Editing a minibinder against an HxlR-family regulator

The target, an HxlR-family transcriptional regulator from Sporomusa ovata (possibly one domain of it): MEITKCPIEITLSLISGKWTILIIRELLEAGKRFGELHKSIRPISAKILTQQLREMETNGLIERKVFSEIPPRVEYSLTPLGKSLLPIMVAMRNWGLNATSKHKTKCHYCKQCEPV

The starting design, a 75-residue minibinder: SREEVVNAVINVYLAKVAAYGKDSAHLKRAAELLKSEGGEEELKKVVRKQLENMSEEELREMLEFLRNFRPEDFQ

Structure prediction before any mutation:
């Protein structure tokens, strides 16, 4: 009775938010401060970005890292769990590109999603 | 307002430095400055300058972090 959902539905519950994939993509190469994420993911509102970051932190996809400055600098970074979504993201991107292959679409948004 | 949030960040930060500065690597340098003559005003000045280009929402995010800061969470 504890397993009432397809495991794919569990995955979707973690990543289906409008902004979740975009935040993960922004964090693939390095951690970033709130302001950096807000600038990179326009037109997301600051309030929605805050809510998304809290949810992703609760779900274990990201973590806050604290650097010793005056005042401390706080960055968001992917956890190992968050990083492990990359193969799934690549598969979703490739499927999306192939689903529109009639027009030979090329992705211009993220180098991290390139086919292997 | 943005200035009210800036003042809240400064006040909460100084309180955390005073409370945990000896026990937290993240706050130790600020605690040393706070103890020097005129150090509180110099620390406020340094913090205010670092905050001057931050948006109100980024400042509110920092305020929430500082209010919940506990040294054991980040050691």

The site on the target comprised helical residues (Phe34, Gly35, His38, Ala46, Thr50, Arg54), strand residues (Arg64, Val66, Phe67, Val74, Tyr76), and loop residues (Arg33 and the stretch from Ser68 to Pro72). The binder's first three helices gathered around the target's Ile70 and Pro71, while its fourth lay across the helices and strands. All structures and binding effects described here were computed, and none was measured. Each variant was made from, and compared with, the best design so far, called the incumbent.

The first variant changed the binder's Glu61, in helix 4, to Trp, and came out far ahead in the prediction. Glutamate had touched the target's Phe34, formed a salt bridge with Arg54 and hydrogen-bonded to Tyr76. Tryptophan gave up the salt bridge but kept the hydrogen bond and lay against Phe34, Val74 and Tyr76. Covering this largely nonpolar patch probably outweighed both the lost charge pair and a lost contact between binder Met62 and target Pro71. This variant became the incumbent.

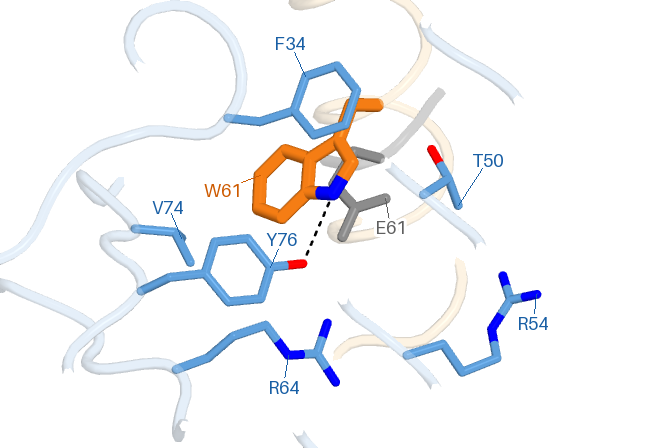
Glu61 to Trp near target Phe34, Arg54, Val74 and Tyr76, with the old side chain gray, the new one orange and the target's residues blue. Only one of the repeated predictions is pictured each time, with dashes for its possible hydrogen bonds; only those that persist from model to model count as bonds in the text.

Changing His26 to Tyr, in a binder loop, left predicted affinity about the same. Histidine had hydrogen-bonded to the target's Ser68 and to the backbone of Val66, whereas tyrosine only rested against Val66. Those bonds apparently added little on balance, as is common where water can substitute. His26 stayed.

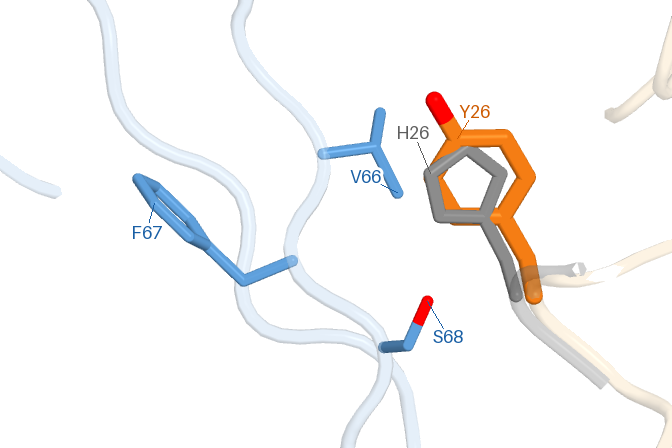
His26 to Tyr beside target Val66, Phe67 and Ser68.

Tyr13 to Lys, in the binder's helix 1, underperformed badly in silico. The tyrosine had lain against the target's Ile70, Pro71 and Pro72, and with lysine the complex could not be modelled reliably. Aromatic rings sit well against prolines, and a flexible, charged chain is presumably a poor cover for such a nonpolar loop.

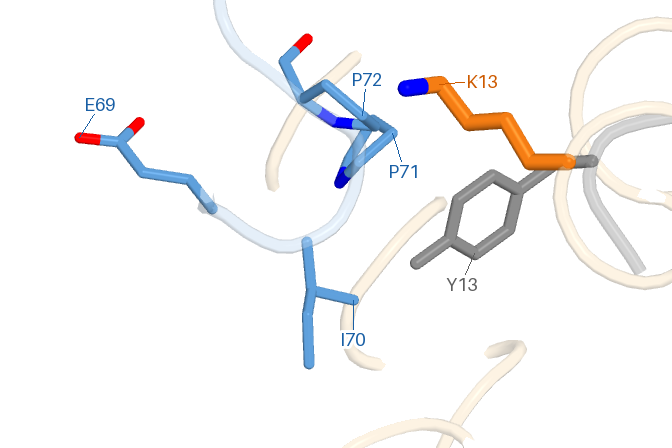
Tyr13 to Lys, laid onto the earlier design's pose, near target Ile70, Pro71 and Pro72.

For Glu57 to Arg, in binder helix 4, the predicted effect was strongly negative. In the incumbent, this glutamate touched the target's His38 and Ala46, but the variant found no dependable placement. Glu57 had no salt bridge to lose, so its contacts offer little explanation. Extra length or a positive charge may have been unwelcome.

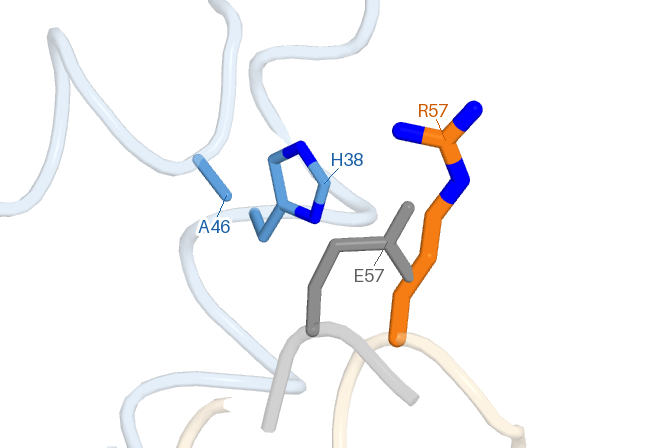
Glu57 to Arg beside target His38 and Ala46.

Next door, the binder's Glu58 to Lys was expected to reduce affinity sharply. Glutamate had formed a salt bridge with the target's Arg33 and sat against Gly35, hydrogen-bonding to its backbone. The variant's docking was too uncertain to interpret, but lysine cannot accept a hydrogen bond and would probably repel Arg33.

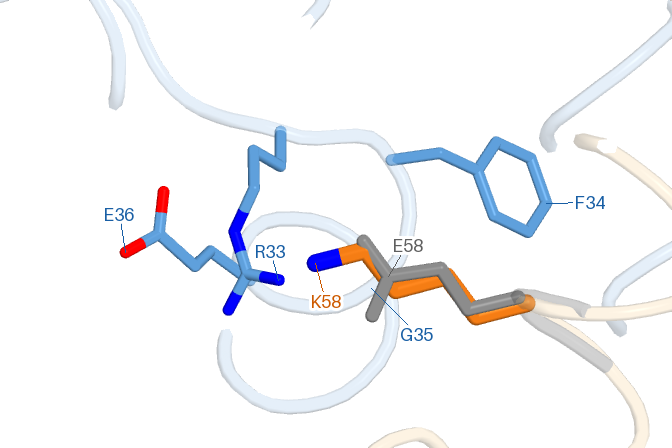
Glu58 to Lys, laid onto the earlier design's pose, near target Arg33, Phe34 and Gly35.

Phe65 to Trp, further along binder helix 4, came out behind in the prediction. Phenylalanine had rested on the target's strand residues Val66 and Val74. Tryptophan kept Val74 but exchanged Val66 for Pro72, and binder Met62 regained its contact with Pro71. The larger ring seemed to fit the two valines less well.

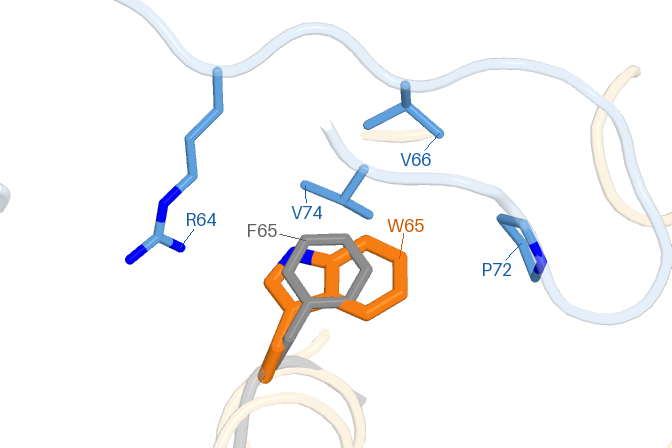
Phe65 to Trp among target Arg64, Val66, Pro72 and Val74.

With Phe65 to Ile, the design underperformed by a wide margin in silico. No trustworthy arrangement of the complex emerged. Isoleucine is hydrophobic but shorter and branched close to the backbone, so it may have been unable to span target Val66 and Val74 as the flat ring had.

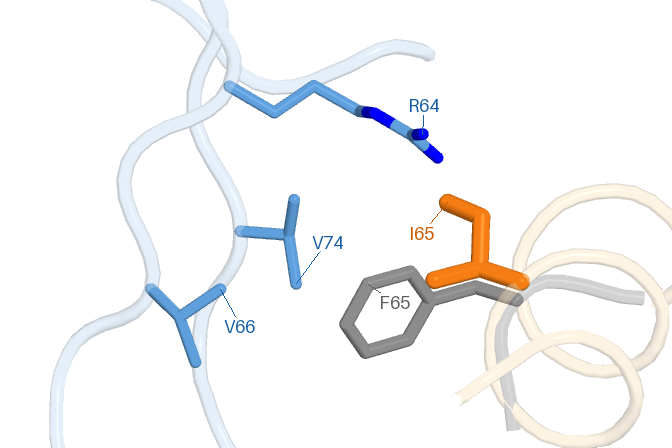
Phe65 to Ile, laid onto the earlier design's pose, near target Arg64, Val66 and Val74.

Val47 to Ser, in the binder's helix 3, was expected to enhance affinity. Both side chains touched the target's Pro71, so the contacts do not account for the difference. Possibly the smaller residue let the loop settle more comfortably against the helix. The design carrying Ser47 and Trp61 became the incumbent.

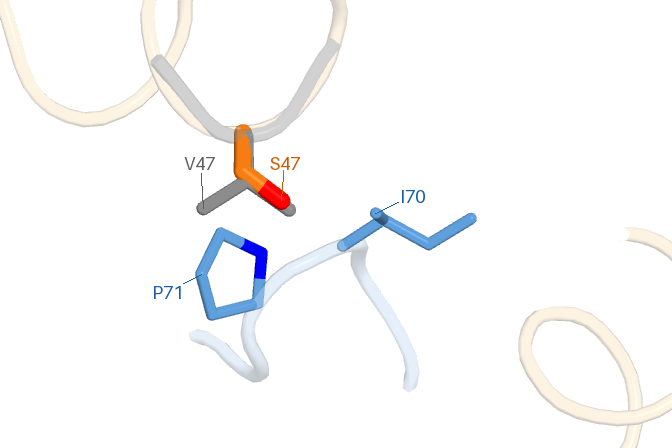
Val47 to Ser beside target Ile70 and Pro71.

The next variant returned the binder's Trp61 to Glu, and fell far behind in the prediction. Glutamate still touched the target's Phe34, restored the Arg54 salt bridge and hydrogen-bonded to both Thr50 and Tyr76. It lost the ring's close fit against Val74 and Tyr76, however. Even this richer polar network seemed a poor trade for burying nonpolar surface.

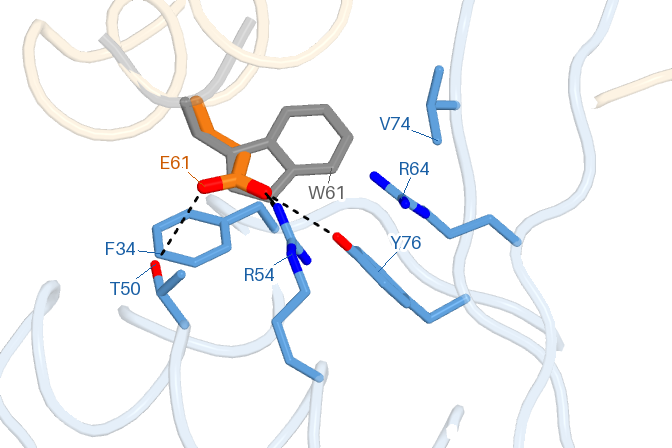
Trp61 to Glu among target Phe34, Thr50, Arg54, Val74 and Tyr76.

The binder's Glu57 to Trp had a large negative predicted effect. Tryptophan touched the target's His38 and Ala46, just as glutamate had. Elsewhere, binder Phe65 gained contact with target Arg64, but binder His26 lost its hydrogen bond to Ser68 and binder Glu58 lost its bond to the Gly35 backbone. Like arginine, tryptophan both adds bulk and removes the negative charge, and either change might have unsettled the interface.

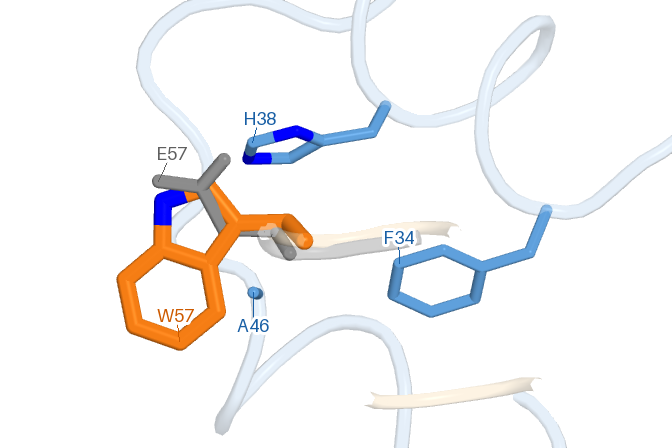
Glu57 to Trp near target Phe34, His38 and Ala46.

Changing the binder's Ser47 to Ile underperformed in silico. Isoleucine touched the target's Pro71, as serine and valine had, so again the contacts were uninformative. Serine's predicted advantage over both branched residues suggested that this spot favors a small or polar side chain over added hydrophobic bulk.

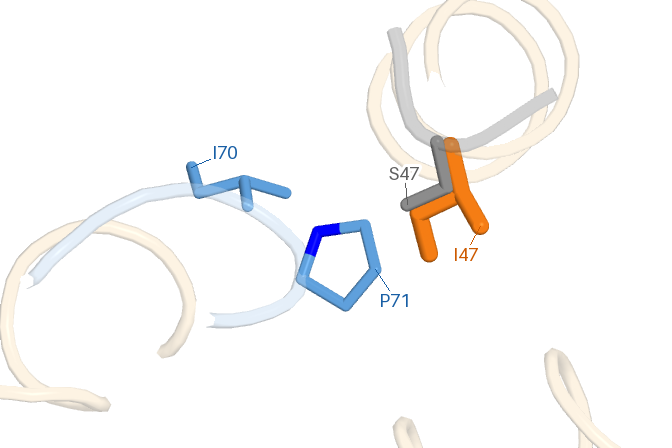
Ser47 to Ile beside target Ile70 and Pro71.

Glu58 to Gln in the binder was expected to reduce affinity greatly. Glutamine only grazed the target's Arg33 and Gly35, with neither the salt bridge nor the backbone hydrogen bond. Binder Glu57 lost contact with Ala46, and binder Phe65 shifted from Val66 to Arg64. Binder Arg70 formed a salt bridge with the target's own Glu57 but also approached the like-charged target Arg64. Because glutamine nearly matches glutamate in shape, the missing charge was the likeliest cause.

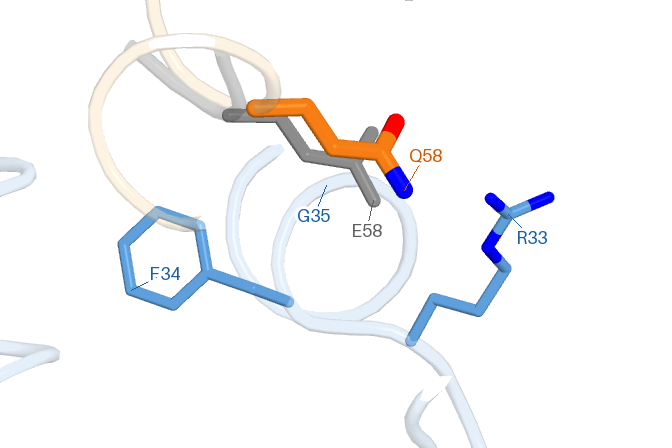
Glu58 to Gln near target Arg33, Phe34 and Gly35.

Val46 to Arg, in binder helix 3, finished roughly level in the prediction. Arginine kept valine's contact with the target's Ile70, and binder His26 picked up a hydrogen bond to the backbone of target Val66. The nonpolar stem of arginine can perhaps stand in for valine while its charged tip stays in water. Val46 was retained.

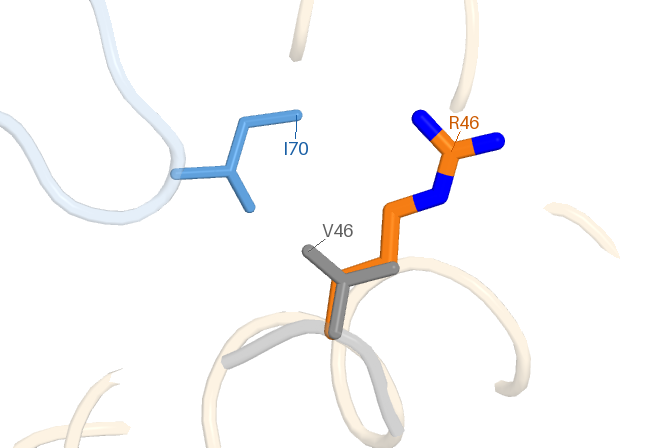
Val46 to Arg beside target Ile70.

When the binder's Trp61 was changed to His, the predicted effect was heavily negative. Histidine kept the contact with target Phe34 and the hydrogen bond to Tyr76, but no longer lay against Val74 or the Tyr76 side chain. Glutamate, histidine and tryptophan all made that hydrogen bond, so tryptophan's advantage most likely came from its broad nonpolar face.

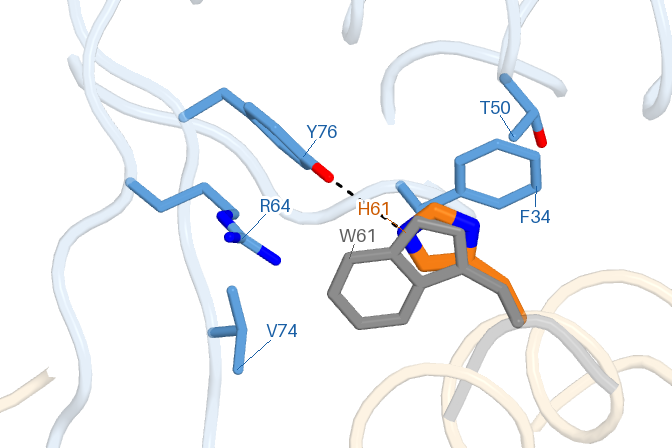
Trp61 to His among target Phe34, Thr50, Val74 and Tyr76.

Glu58 to Leu left the binder far behind the incumbent in the prediction. The model could not settle on a position for this variant. Leucine can neither pair with the target's Arg33 nor hydrogen-bond to the Gly35 backbone. Taken with lysine and glutamine, it pointed to a need for a carboxylate here.

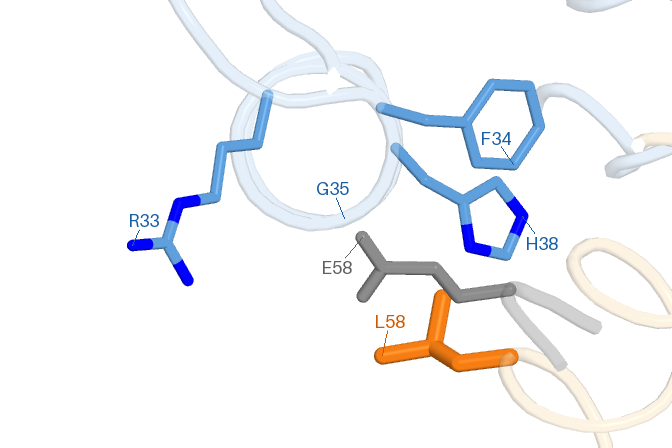
Glu58 to Leu, laid onto the earlier design's pose, near target Arg33, Gly35 and His38.

The binder's Phe65 to Leu was expected to reduce affinity substantially. Leucine kept the target's Val74 and touched Arg64 but lost Val66, while binder Phe74 gained contact with target Pro72. As with isoleucine, being hydrophobic was apparently not enough without the reach and flatness of a phenyl ring.

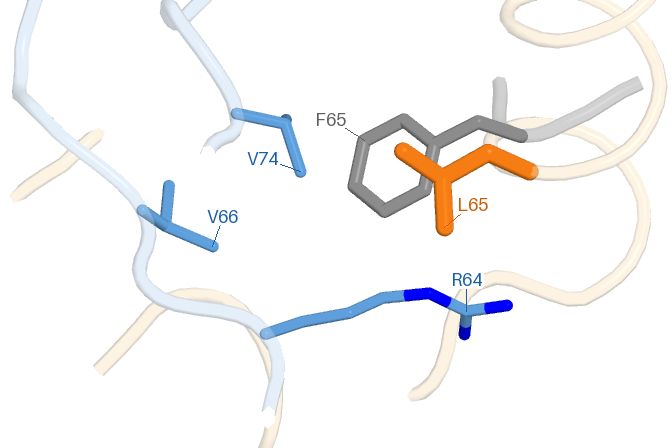
Phe65 to Leu near target Arg64, Val66 and Val74.

His26 to Trp, in the binder loop, underperformed in silico. Tryptophan spread across the target's Val66, Ser68 and Pro72 but lost the hydrogen bond to Ser68. Tyrosine had shed that bond without a predicted penalty, so the bulk of the double ring was the more plausible cause. A wider footprint did not make a better fit.

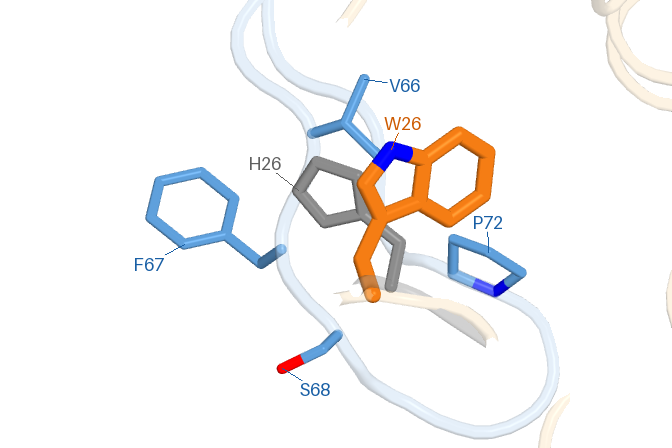
His26 to Trp near target Val66, Ser68 and Pro72.

For the binder's Phe65 to Arg, the predicted effect was severely negative. The ring's contacts with target Val66 and Val74 gave way to a complex too uncertain to read. Arginine would put a charge over nonpolar side chains and near the target's Arg64, both probably unfavorable.

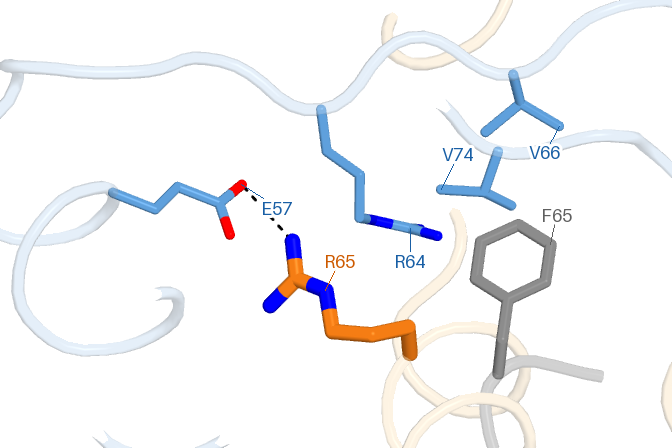
Phe65 to Arg near target Glu57, Arg64, Val66 and Val74.

The best design overall carried two edits, Val47 to Ser and Glu61 to Trp. It came out far ahead of the starting design in the prediction, and its interface was modelled with confidence.

The final sequence: SREEVVNAVINVYLAKVAAYGKDSAHLKRAAELLKSEGGEEELKKVSRKQLENMSEEELRWMLEFLRNFRPEDFQ

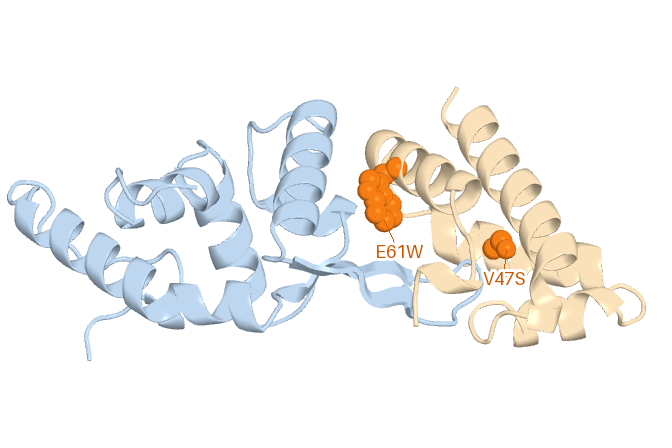
The whole final complex, with the target pale blue, the binder pale orange and the side chains that differ from the start as orange spheres.

Against this target, the predictions favor aromatic rings matched to separate nonpolar patches. Binder position 61 did best with tryptophan, covering the target's Phe34, Val74 and Tyr76, while glutamate and histidine fell well short. Position 65 did best with phenylalanine across target Val66 and Val74, ahead of a larger ring and far ahead of aliphatic or positively charged replacements. Position 13 favored tyrosine against target Ile70, Pro71 and Pro72, although only lysine was tried in its place.

The predictions also favor two glutamates in binder helix 4. Glu58 appeared to need its charge to engage the target's Arg33 and the Gly35 backbone, and Glu57, beside target His38 and Ala46, was preferred to bulkier residues for less certain reasons. Binder position 47 favored a small serine against target Pro71. There was more freedom at binder position 46, which accepted arginine, and at 26, which accepted tyrosine. The changes to avoid, on these predictions, are positive charges at binder positions 13, 57, 58 and 65, a neutral residue at 58, extra bulk at 26, 47, 57 and 65, and giving up nonpolar coverage at 61 for polar bonds.